User: How does a small protein cover a greasy strip of helix hemmed in by basic residues, with a few acids scattered among them? That is the problem posed by this target, a DUF4376 domain-containing protein from bacteria. The binder is a 63-residue minibinder: two helices joined by a loop.
Target sequence: MKRTKLELVKIIKLQEVSKKYKDILSSKPKVFVKSLNIYVDGGRENKDDFKSKWELMNDNKVTTVKDADNNFHPNITKAQMKDIWSAIVMNGEAVLNEKWTKENEINQILLEDYETEDEAIAAVKAIEI
Starting binder sequence: SRSEKERAERIVEEMLRIAKRMNRELQRASDSPYPPDDVDEAIDALTEIAKVLLAMQNAVDAQ

A model of the two together, with the target as the first chain:
């Protein structure tokens, strides 16, 4: 039984998944920092900015951080700065795990489980992203 | 004609092999919590390639 169309539809669907989850990270989602009980802006640029600041801090230095609601928090230590960028990293890992869950749903649709290729294609298209 | 159909199917199958390799490399490149921005162009290109190949296969099947 031919599977060319199913494989092409799966490739298209996998690209839609990749695009959605990249767009989520680009939206700078609010990320909770438990040790500070604040939200910060997430995403790649903010993670890099906080990590760079953390790298330049010494153990005796404090700094001020602007939270996701534009409130300022003075007296942030190097350890707290690490908590901030670590929370952003963990948020990104959670998004990636959701992406992988969707990829697995798509990849587990096998032609062998359907009577026709068109039925398998319909199953791929029915997956909500 | 039958030989045109067979040639078109061979082209689609060969391009499908290439598209599957591209997909594996893009999945590897995007398996980071913060994938680089140039991945977007590659995602869009592979999507367009796959849509063209799907249209070609549909045309072959309609013959």
């Amino acid at each position: 039984m031919k599977r060319t169309k199913l494989e092409l539809v799966k490739i298209i669907k996998l690209q839609e998944v990749s695009k959605k989850y990249k767009d989520i990270l680009s939206s700078k989602p609010k990320v909770f920092v438990k040790s500070l009980n604040i939200y910060v802006d997430g995403g790649r640029e903010n993670k890099d900015d906080f990590k760079s600041k953390w790298e330049l801090m010494n153990d005796n230095k404090v700094t001020t951080v602007k939270d996701a609601d534009n409130n300022f928090h003075p007296n942030i230590t190097k350890a707290q700065m690490k908590d901030i960028w670590s929370a952003i990293v963990m948020n990104g890992e959670a998004v990636l795990n959701e992406k992988w869950t969707k990829e697995n749903e798509i990849n587990q649709i096998l032609l062998e489980d359907y009577e026709t290729e068109d039925e398998a294609i319909a199953a791929v298209k029915a997956i909500e992203i | 004609s039958r030989s045109e159909k067979e040639r078109a199917e061979r082209i689609v199958e060969e391009m499908l092999r290439i598209a599957k390799r591209m997909n594996r490399e893009l999945q590897r490149a995007s398996d980071s919590p913060y994938p680089p921005d140039d991945v977007d162009e590659a995602i869009d290109a592979l999507t367009e390639i796959a849509k063209v190949l799907l249209a070609m296969q549909n045309a072959v099947d309609a013959q």

Model: The target's greasy strip includes L8, I11 and I12. Around it lie K5, K19, K22, R44, K47 and K99, while E7 and E103 add negative charge. In the starting model, the binder's L16, L46, L53 and L54 cover the strip, D31, D40, D44 and D61 pair with lysines, and Y34 lies against R44 and K47. Structures and outcomes here are all computed, not measured, so experiments could disagree.

User: The first round makes S32->D and P36->G, both in the loop. Will they let the binder engage the target more strongly?

Model: Yes, more strongly, by prediction. S32 only grazes the target's L96, whereas D32 forms a salt bridge with R44. P36 has slight contact with K22 and R44; G36 has none that lasts. An acid meeting a basic residue plausibly helps, though the two substitutions are not separated. Both are carried forward in the running best.

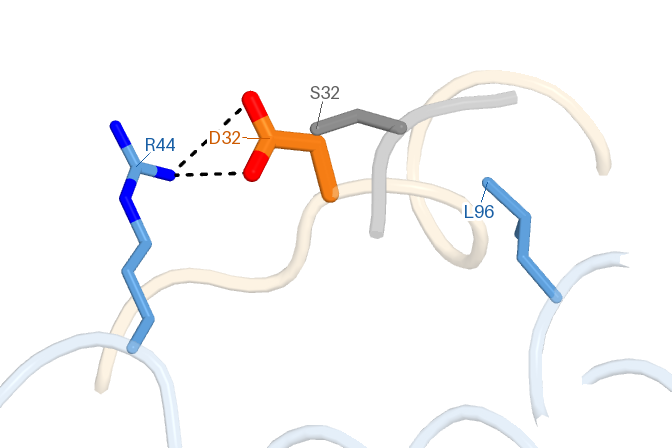
S32->D in close-up, with the old side chain gray, the new one orange and the target's R44 and L96 blue. Dashes in these pictures mark polar contacts in a single prediction; the text counts only contacts that most of the models share.

User: Next come K20->L on helix 1, Y34->W in the loop and D40->S on helix 2. Is this variant predicted to be better, worse, or the same as the running best for binding the target?

Model: About the same, so the running best stays. K20 has a salt bridge with the target's E7; L20 gives that up and rests on I11 instead. W34 stays against R44 but loses the tyrosine's H-bond. D40 has a salt bridge with K22 and sits near the like-charged D23, while S40 keeps only an H-bond to K22. Polar losses and greasy gains may roughly cancel.

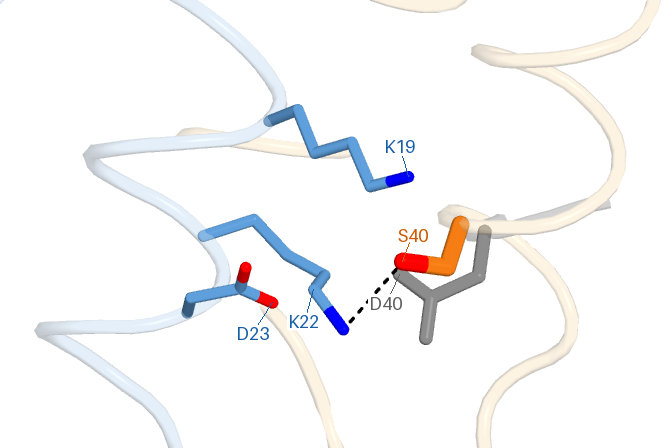
D40->S beside the target's K19, K22 and D23.

User: Now D31->W at the end of helix 1, P33->N in the loop and K51->Y on helix 2. Does this variant enhance predicted binding to the target?

Model: No, it is predicted to reduce binding, and none of the three is kept. D31 has a salt bridge with the target's K99 and an H-bond to W100. W31 loses both and settles on K47, V89 and G92. P33 touches K22, L25 and S26, but N33 finds no lasting partner. Y51 still covers I12, as K51 does. Losing the negative charge beside K99 may matter, but the round does not isolate it.

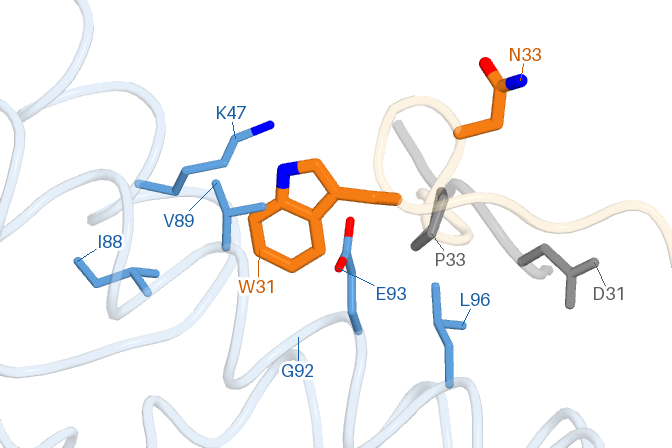
D31->W and P33->N near the target's K47, I88, V89, G92, E93 and L96, with the old binder laid onto the new pose.

User: What about N23->D on helix 1 with K51->N and L54->I on helix 2? Are they likely to hurt the interaction with the target?

Model: No, the interaction probably stays the same, and the running best is unchanged. D23 keeps the contacts of N23: I11, L14 and an H-bond to Q15. N51 makes only slight contact with I12, where K51 lies more firmly. I54 still covers L8 but lets go of K5 and V9. Keeping a greasy side chain on L8 may be why the cost is small.

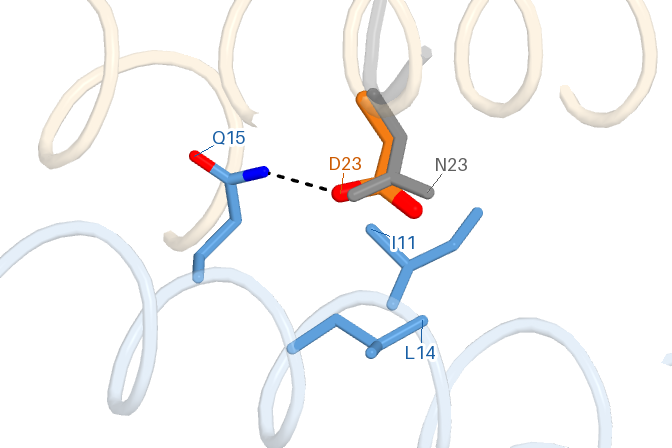
N23->D facing the target's I11, L14 and Q15.

User: This round pairs K20->L on helix 1 with P35->A in the loop. Would they let the binder engage the target more strongly?

Model: No, about as strongly, by prediction, so neither is carried forward. L20 again swaps the salt bridge with E7 for contact with I11. P35 has no lasting contact in the running best, while A35 rests on K22 and its backbone H-bonds to it. Against that, P33 loses K22 and S26. The gains and losses may offset each other.

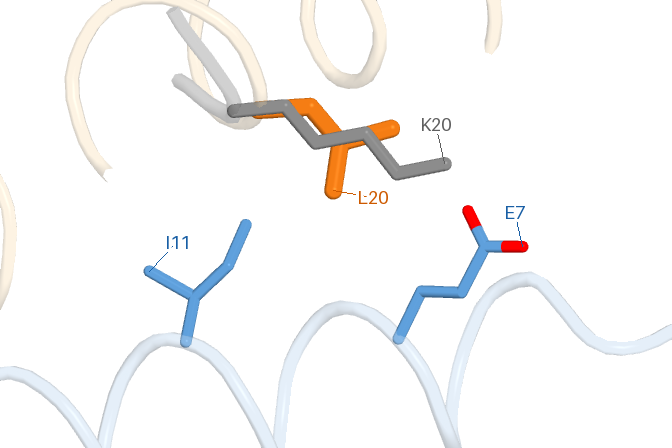
K20->L between the target's E7 and I11.

User: Take D32->E in the loop and L54->M on helix 2. Is the variant predicted to be better, worse, or the same as the running best?

Model: Worse, so D32 and L54 stay. D32 has a salt bridge with the target's R44, and E32 makes no lasting contact despite carrying the same charge. M54 covers K5, L8 and V9 just as L54 does. The lost salt bridge is therefore the likelier cause, though the two substitutions are not tested apart.

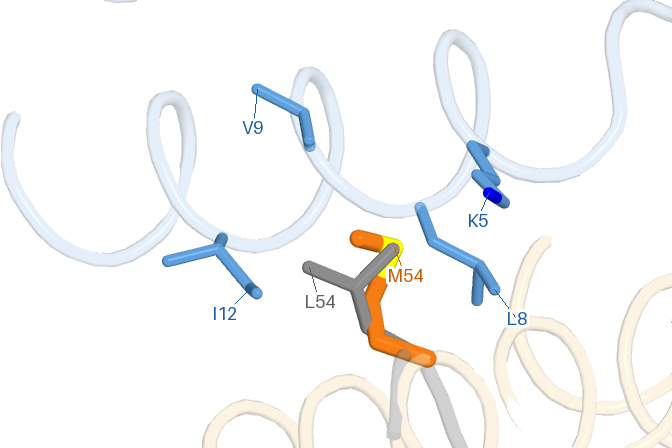
L54->M against the target's K5, L8, V9 and I12.

User: Here K20->L and Y34->W come as a pair. Does that enhance predicted binding to the target?

Model: No, predicted binding is essentially unaltered, and the running best stands. L20 trades the E7 salt bridge for I11 once more. Y34 both covers and H-bonds R44, whereas W34 has only slight contact with it in this model. The greasy contact at I11 may compensate for what is lost.

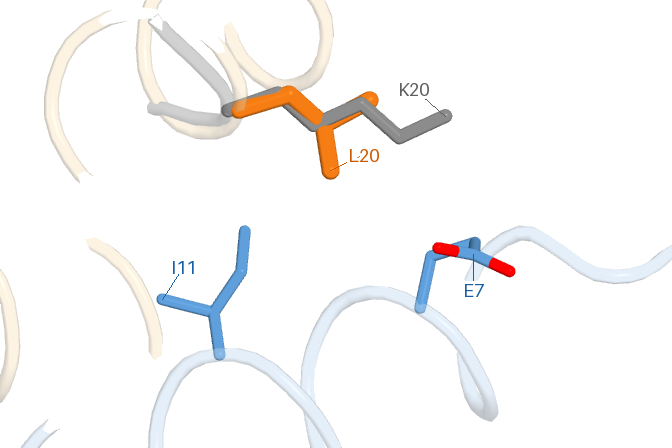
K20->L with the target's E7 and I11, as modelled in the paired variant.

User: Now L16->Q on helix 1, Y34->E in the loop and K51->Q on helix 2. Is this likely to hurt the interaction with the target?

Model: Yes, it likely hurts it, and the running best is kept. L16 covers T4, E7 and L8, while Q16 holds only L8. E34 has little more than a brush with R44, where Y34 has firm contact and an H-bond. Q51 still lies on I12. A polar side chain suits greasy L8 poorly, which may contribute, but the loss at position 34 came along with it.

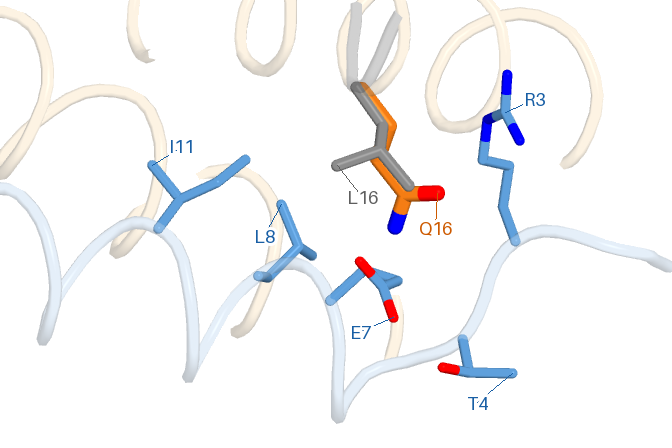
L16->Q near the target's R3, T4, E7, L8 and I11.

User: The next round has D32->T and P33->K in the loop, plus A50->L on helix 2. Will it let the binder engage the target more strongly?

Model: No, far less strongly, by prediction, and all three are dropped. T32 loses the salt bridge with R44 and only skims L25 and L96. K33 leaves K22, L25 and S26 for G92 and a salt bridge with E93. L50 reaches I11 as well as I12, while L46 loses I11. Losing D32's charge opposite R44 may be part of it, but the contacts do not explain so large a drop.

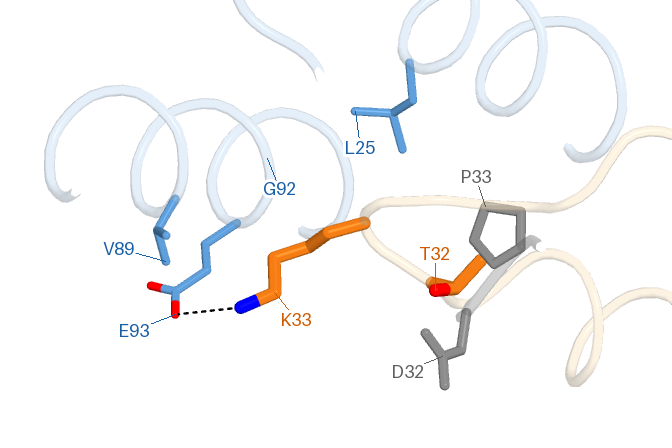
D32->T and P33->K near the target's L25, V89, G92 and E93, with the old binder laid onto the new pose.

User: Consider L16->R and K20->Y on helix 1 with L46->F on helix 2. Better, worse, or the same as the running best, by prediction?

Model: Much worse, so the running best stays. R16 gains a salt bridge with E7 but gives up the greasy contact with L8. Y20 loses K20's salt bridge with E7 and touches E7 and I11 only lightly. F46 loses I11 and keeps slight contact with Q15. Weakening the greasy core in several places at once is a plausible reason; no single substitution can be blamed.

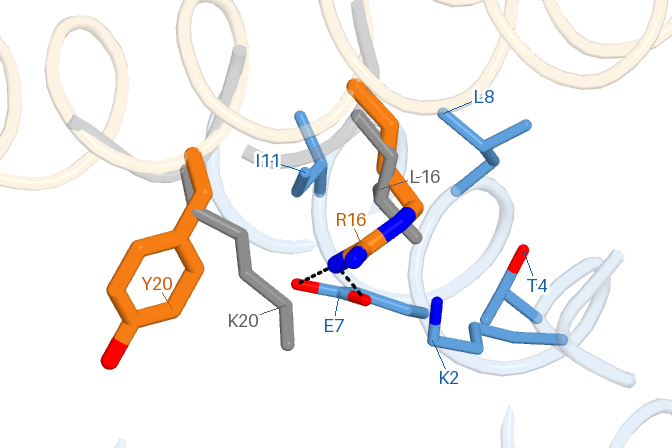
L16->R and K20->Y near the target's K2, T4, E7, L8 and I11.

User: How about S30->W on helix 1 with I43->S and D44->W on helix 2? Does this enhance predicted binding?

Model: No, it is predicted to reduce binding, and nothing is carried forward. W30 stays against S18 and K22, with an H-bond to Q15 and a backbone H-bond to K99. S43 swaps contact with Q15, S18 and K19 for an H-bond to Q15. W44 loses D44's salt bridge with K19 and finds no lasting partner. The lost charge pairing is one plausible cost among several changes.

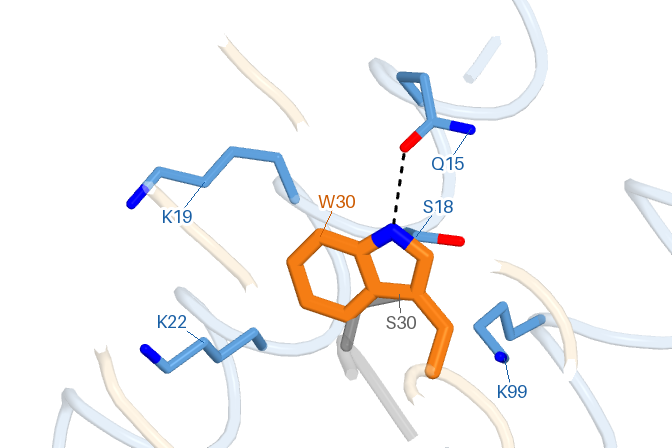
S30->W beside the target's Q15, S18, K19, K22 and K99.

User: This one joins K20->L and D31->N on helix 1 with Y34->W in the loop. Is it likely to hurt the interaction with the target?

Model: Yes, it likely hurts it, so D31 stays. N31 keeps W100 but loses the salt bridge with K99 and the contact with L96. L20 again takes I11 over E7, and W34 spreads across L25, R44, K47, V89 and G92. The same pair without D31->N came out even, so this comparison points to D31->N, probably through its lost negative charge.

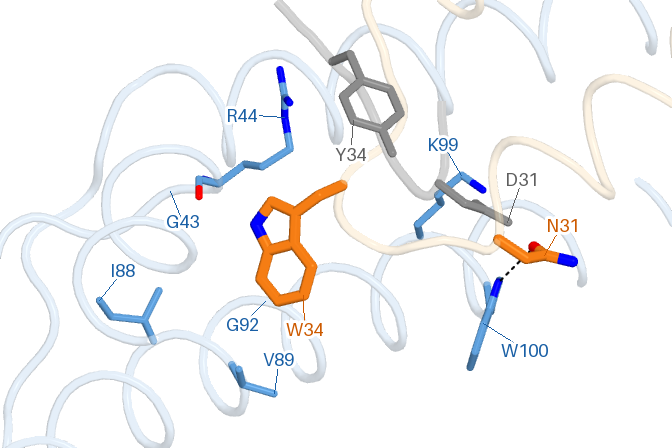
D31->N and Y34->W near the target's G43, R44, I88, V89, G92, K99 and W100.

User: Keep K20->L and Y34->W, but add Q27->M on helix 1 instead. Would that let the binder engage the target more strongly?

Model: No, about as strongly, by prediction, and the running best is unchanged. M27 keeps Q27's contact with E103 and its backbone H-bond to K99, and adds L14. L20 holds I11 rather than E7, and W34 stays on R44. Since the pair alone was also even, Q27->M looks neutral, perhaps because the backbone H-bond does not depend on the side chain's polarity.

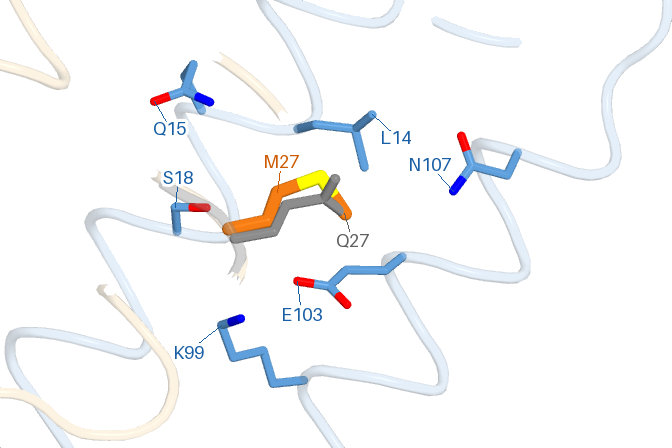
Q27->M near the target's L14, Q15, S18, K99, E103 and N107.

User: Back in the loop, D32->H and P33->A. Better, worse, or the same as the running best, by prediction?

Model: Worse, so both original residues stay. H32 loses the salt bridge with R44 and merely skims L96. A33 has only slight contact with L25 and L96, where P33 rests on K22, L25 and S26. Q27 also loses its backbone H-bond to K99. Removing the acid facing R44 is a plausible cause, but the smaller residue at 33 may share it.

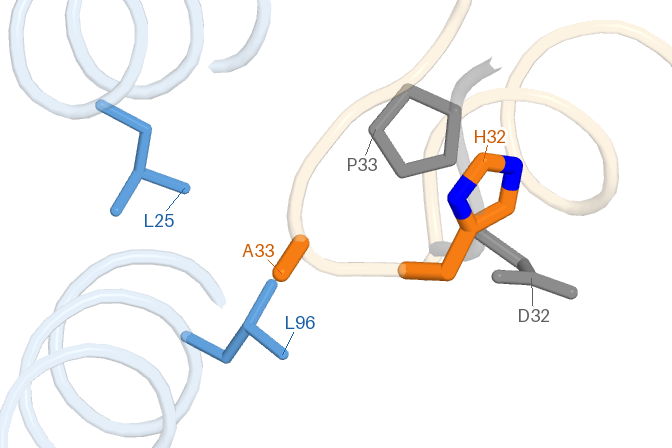
D32->H and P33->A near the target's L25 and L96, with the old binder laid onto the new pose.

User: Now just K20->L on helix 1 and D40->S on helix 2. Does this pair enhance predicted binding to the target?

Model: No, predicted binding is about unaltered, and neither is kept. S40 replaces the salt bridge with K22 by an H-bond, and also removes a negative charge from near D23. L20 exchanges E7 for I11. Relief from that like charge may soften the loss at position 40.

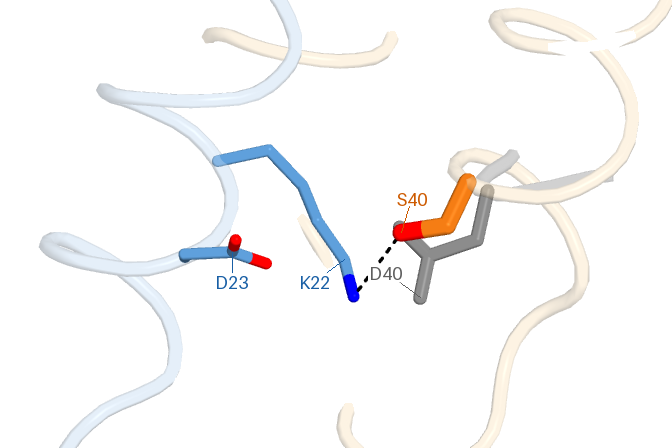
D40->S beside the target's K22 and D23.

User: Next, N23->G on helix 1 with I43->V and L46->I on helix 2. Are these likely to hurt the interaction with the target?

Model: Yes, they likely hurt it, and the running best stays. G23 loses I11 and L14 and hardly meets Q15. V43 keeps Q15 but not S18 or K19, and I46 keeps Q15 but not I11. Less side chain at positions 23 and 43 means less surface to cover the target, a plausible reason, though the three are not separated.

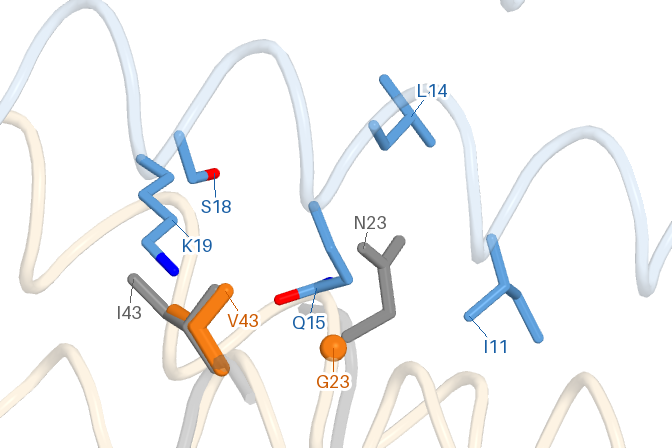
N23->G and I43->V near the target's I11, L14, Q15, S18 and K19.

User: This round takes S30->T on helix 1 with Y34->W and P35->A in the loop. Will it let the binder engage the target more strongly?

Model: Yes, more strongly, by prediction, and all three join the running best. T30 keeps S18 and the H-bond to K99. W34 spreads over L25, G43, R44, K47, I88 and G92, with a backbone H-bond to R44. The backbones of A35 and G36 both H-bond to K22. A broad aromatic suits this mixed surface, but W34 was neutral alongside L20, so the credit belongs to the combination.

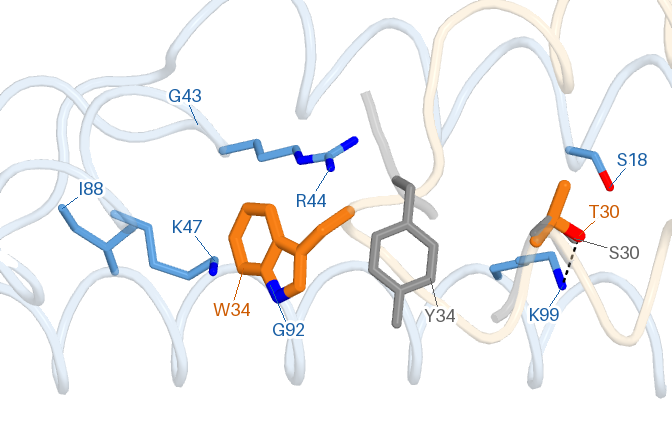
S30->T and Y34->W near the target's S18, G43, R44, K47, I88, G92 and K99, with the old binder laid onto the new pose.

User: From that new running best, K51->N and D61->I, both on helix 2. Is the variant predicted to be better, worse, or the same?

Model: Worse, so both are left out. D61 has salt bridges with the target's K2 and K5, and I61 makes no lasting contact. E9 also loses its salt bridge with K2. N51 touches I12 only slightly, but it did so in an earlier, even round. D61->I is thus the likelier cause, through the loss of an acid among lysines.

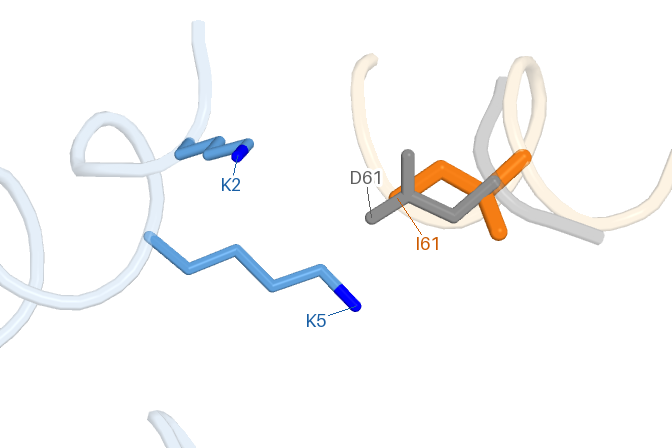
D61->I beside the target's K2 and K5.

User: And L16->A on helix 1, A35->L in the loop and Q57->R on helix 2? Does this enhance predicted binding?

Model: No, it is predicted to reduce binding, and the running best stands. A16 has only faint contact with T4 and L8. L35 loses the backbone H-bond to K22 and grazes R44, while G36 loses its own to K22. R57 still covers T4 and K5, though it brings positive charge near a lysine. The smaller greasy surface at 16 may contribute, but the causes remain mixed.

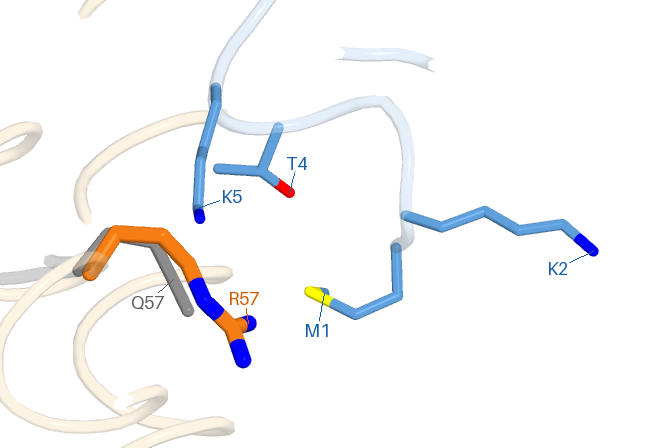
Q57->R near the target's M1, K2, T4 and K5.

User: Which design is the overall best, then?

Model: The one carrying S30->T, S32->D, Y34->W, P35->A and P36->G, predicted to bind far better than the start.
Final binder sequence: SRSEKERAERIVEEMLRIAKRMNRELQRATDDPWAGDDVDEAIDALTEIAKVLLAMQNAVDAQ

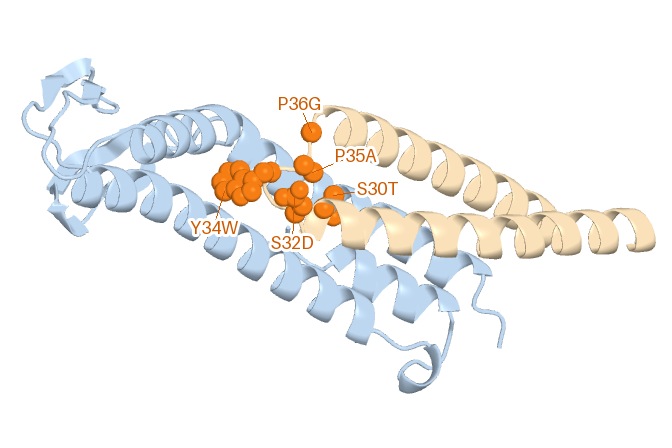
The whole final complex, target pale blue and binder pale orange, with the side chains that differ from the start as orange spheres.

User: What does this target want from a binder?

Model: The predictions favor a greasy core flanked by acids. Leucine suits 16 and 46, and isoleucine suits 43; every replacement tried there fell in a losing round, though always in company. At 54, isoleucine was tolerated.

Keep aspartate at 31, facing K99, where the evidence is clearest. Aspartate is also favored at 32 for R44, at 61 for K2 and K5, and, less certainly, at 44 for K19. Position 40 is more forgiving: serine passed there, alongside L20.

In the loop, the favored set is tryptophan at 34, alanine at 35 and glycine at 36, with proline kept at 33 and threonine at 30. Their separate shares are unknown. Positions 20 and 27 accept either a polar or a greasy side chain, K20->L and Q27->M being about neutral.

Avoid trading the acids that face lysine or arginine for neutral residues, and avoid polar, charged or undersized side chains at 16. A new contact elsewhere is no guarantee of repaying those losses.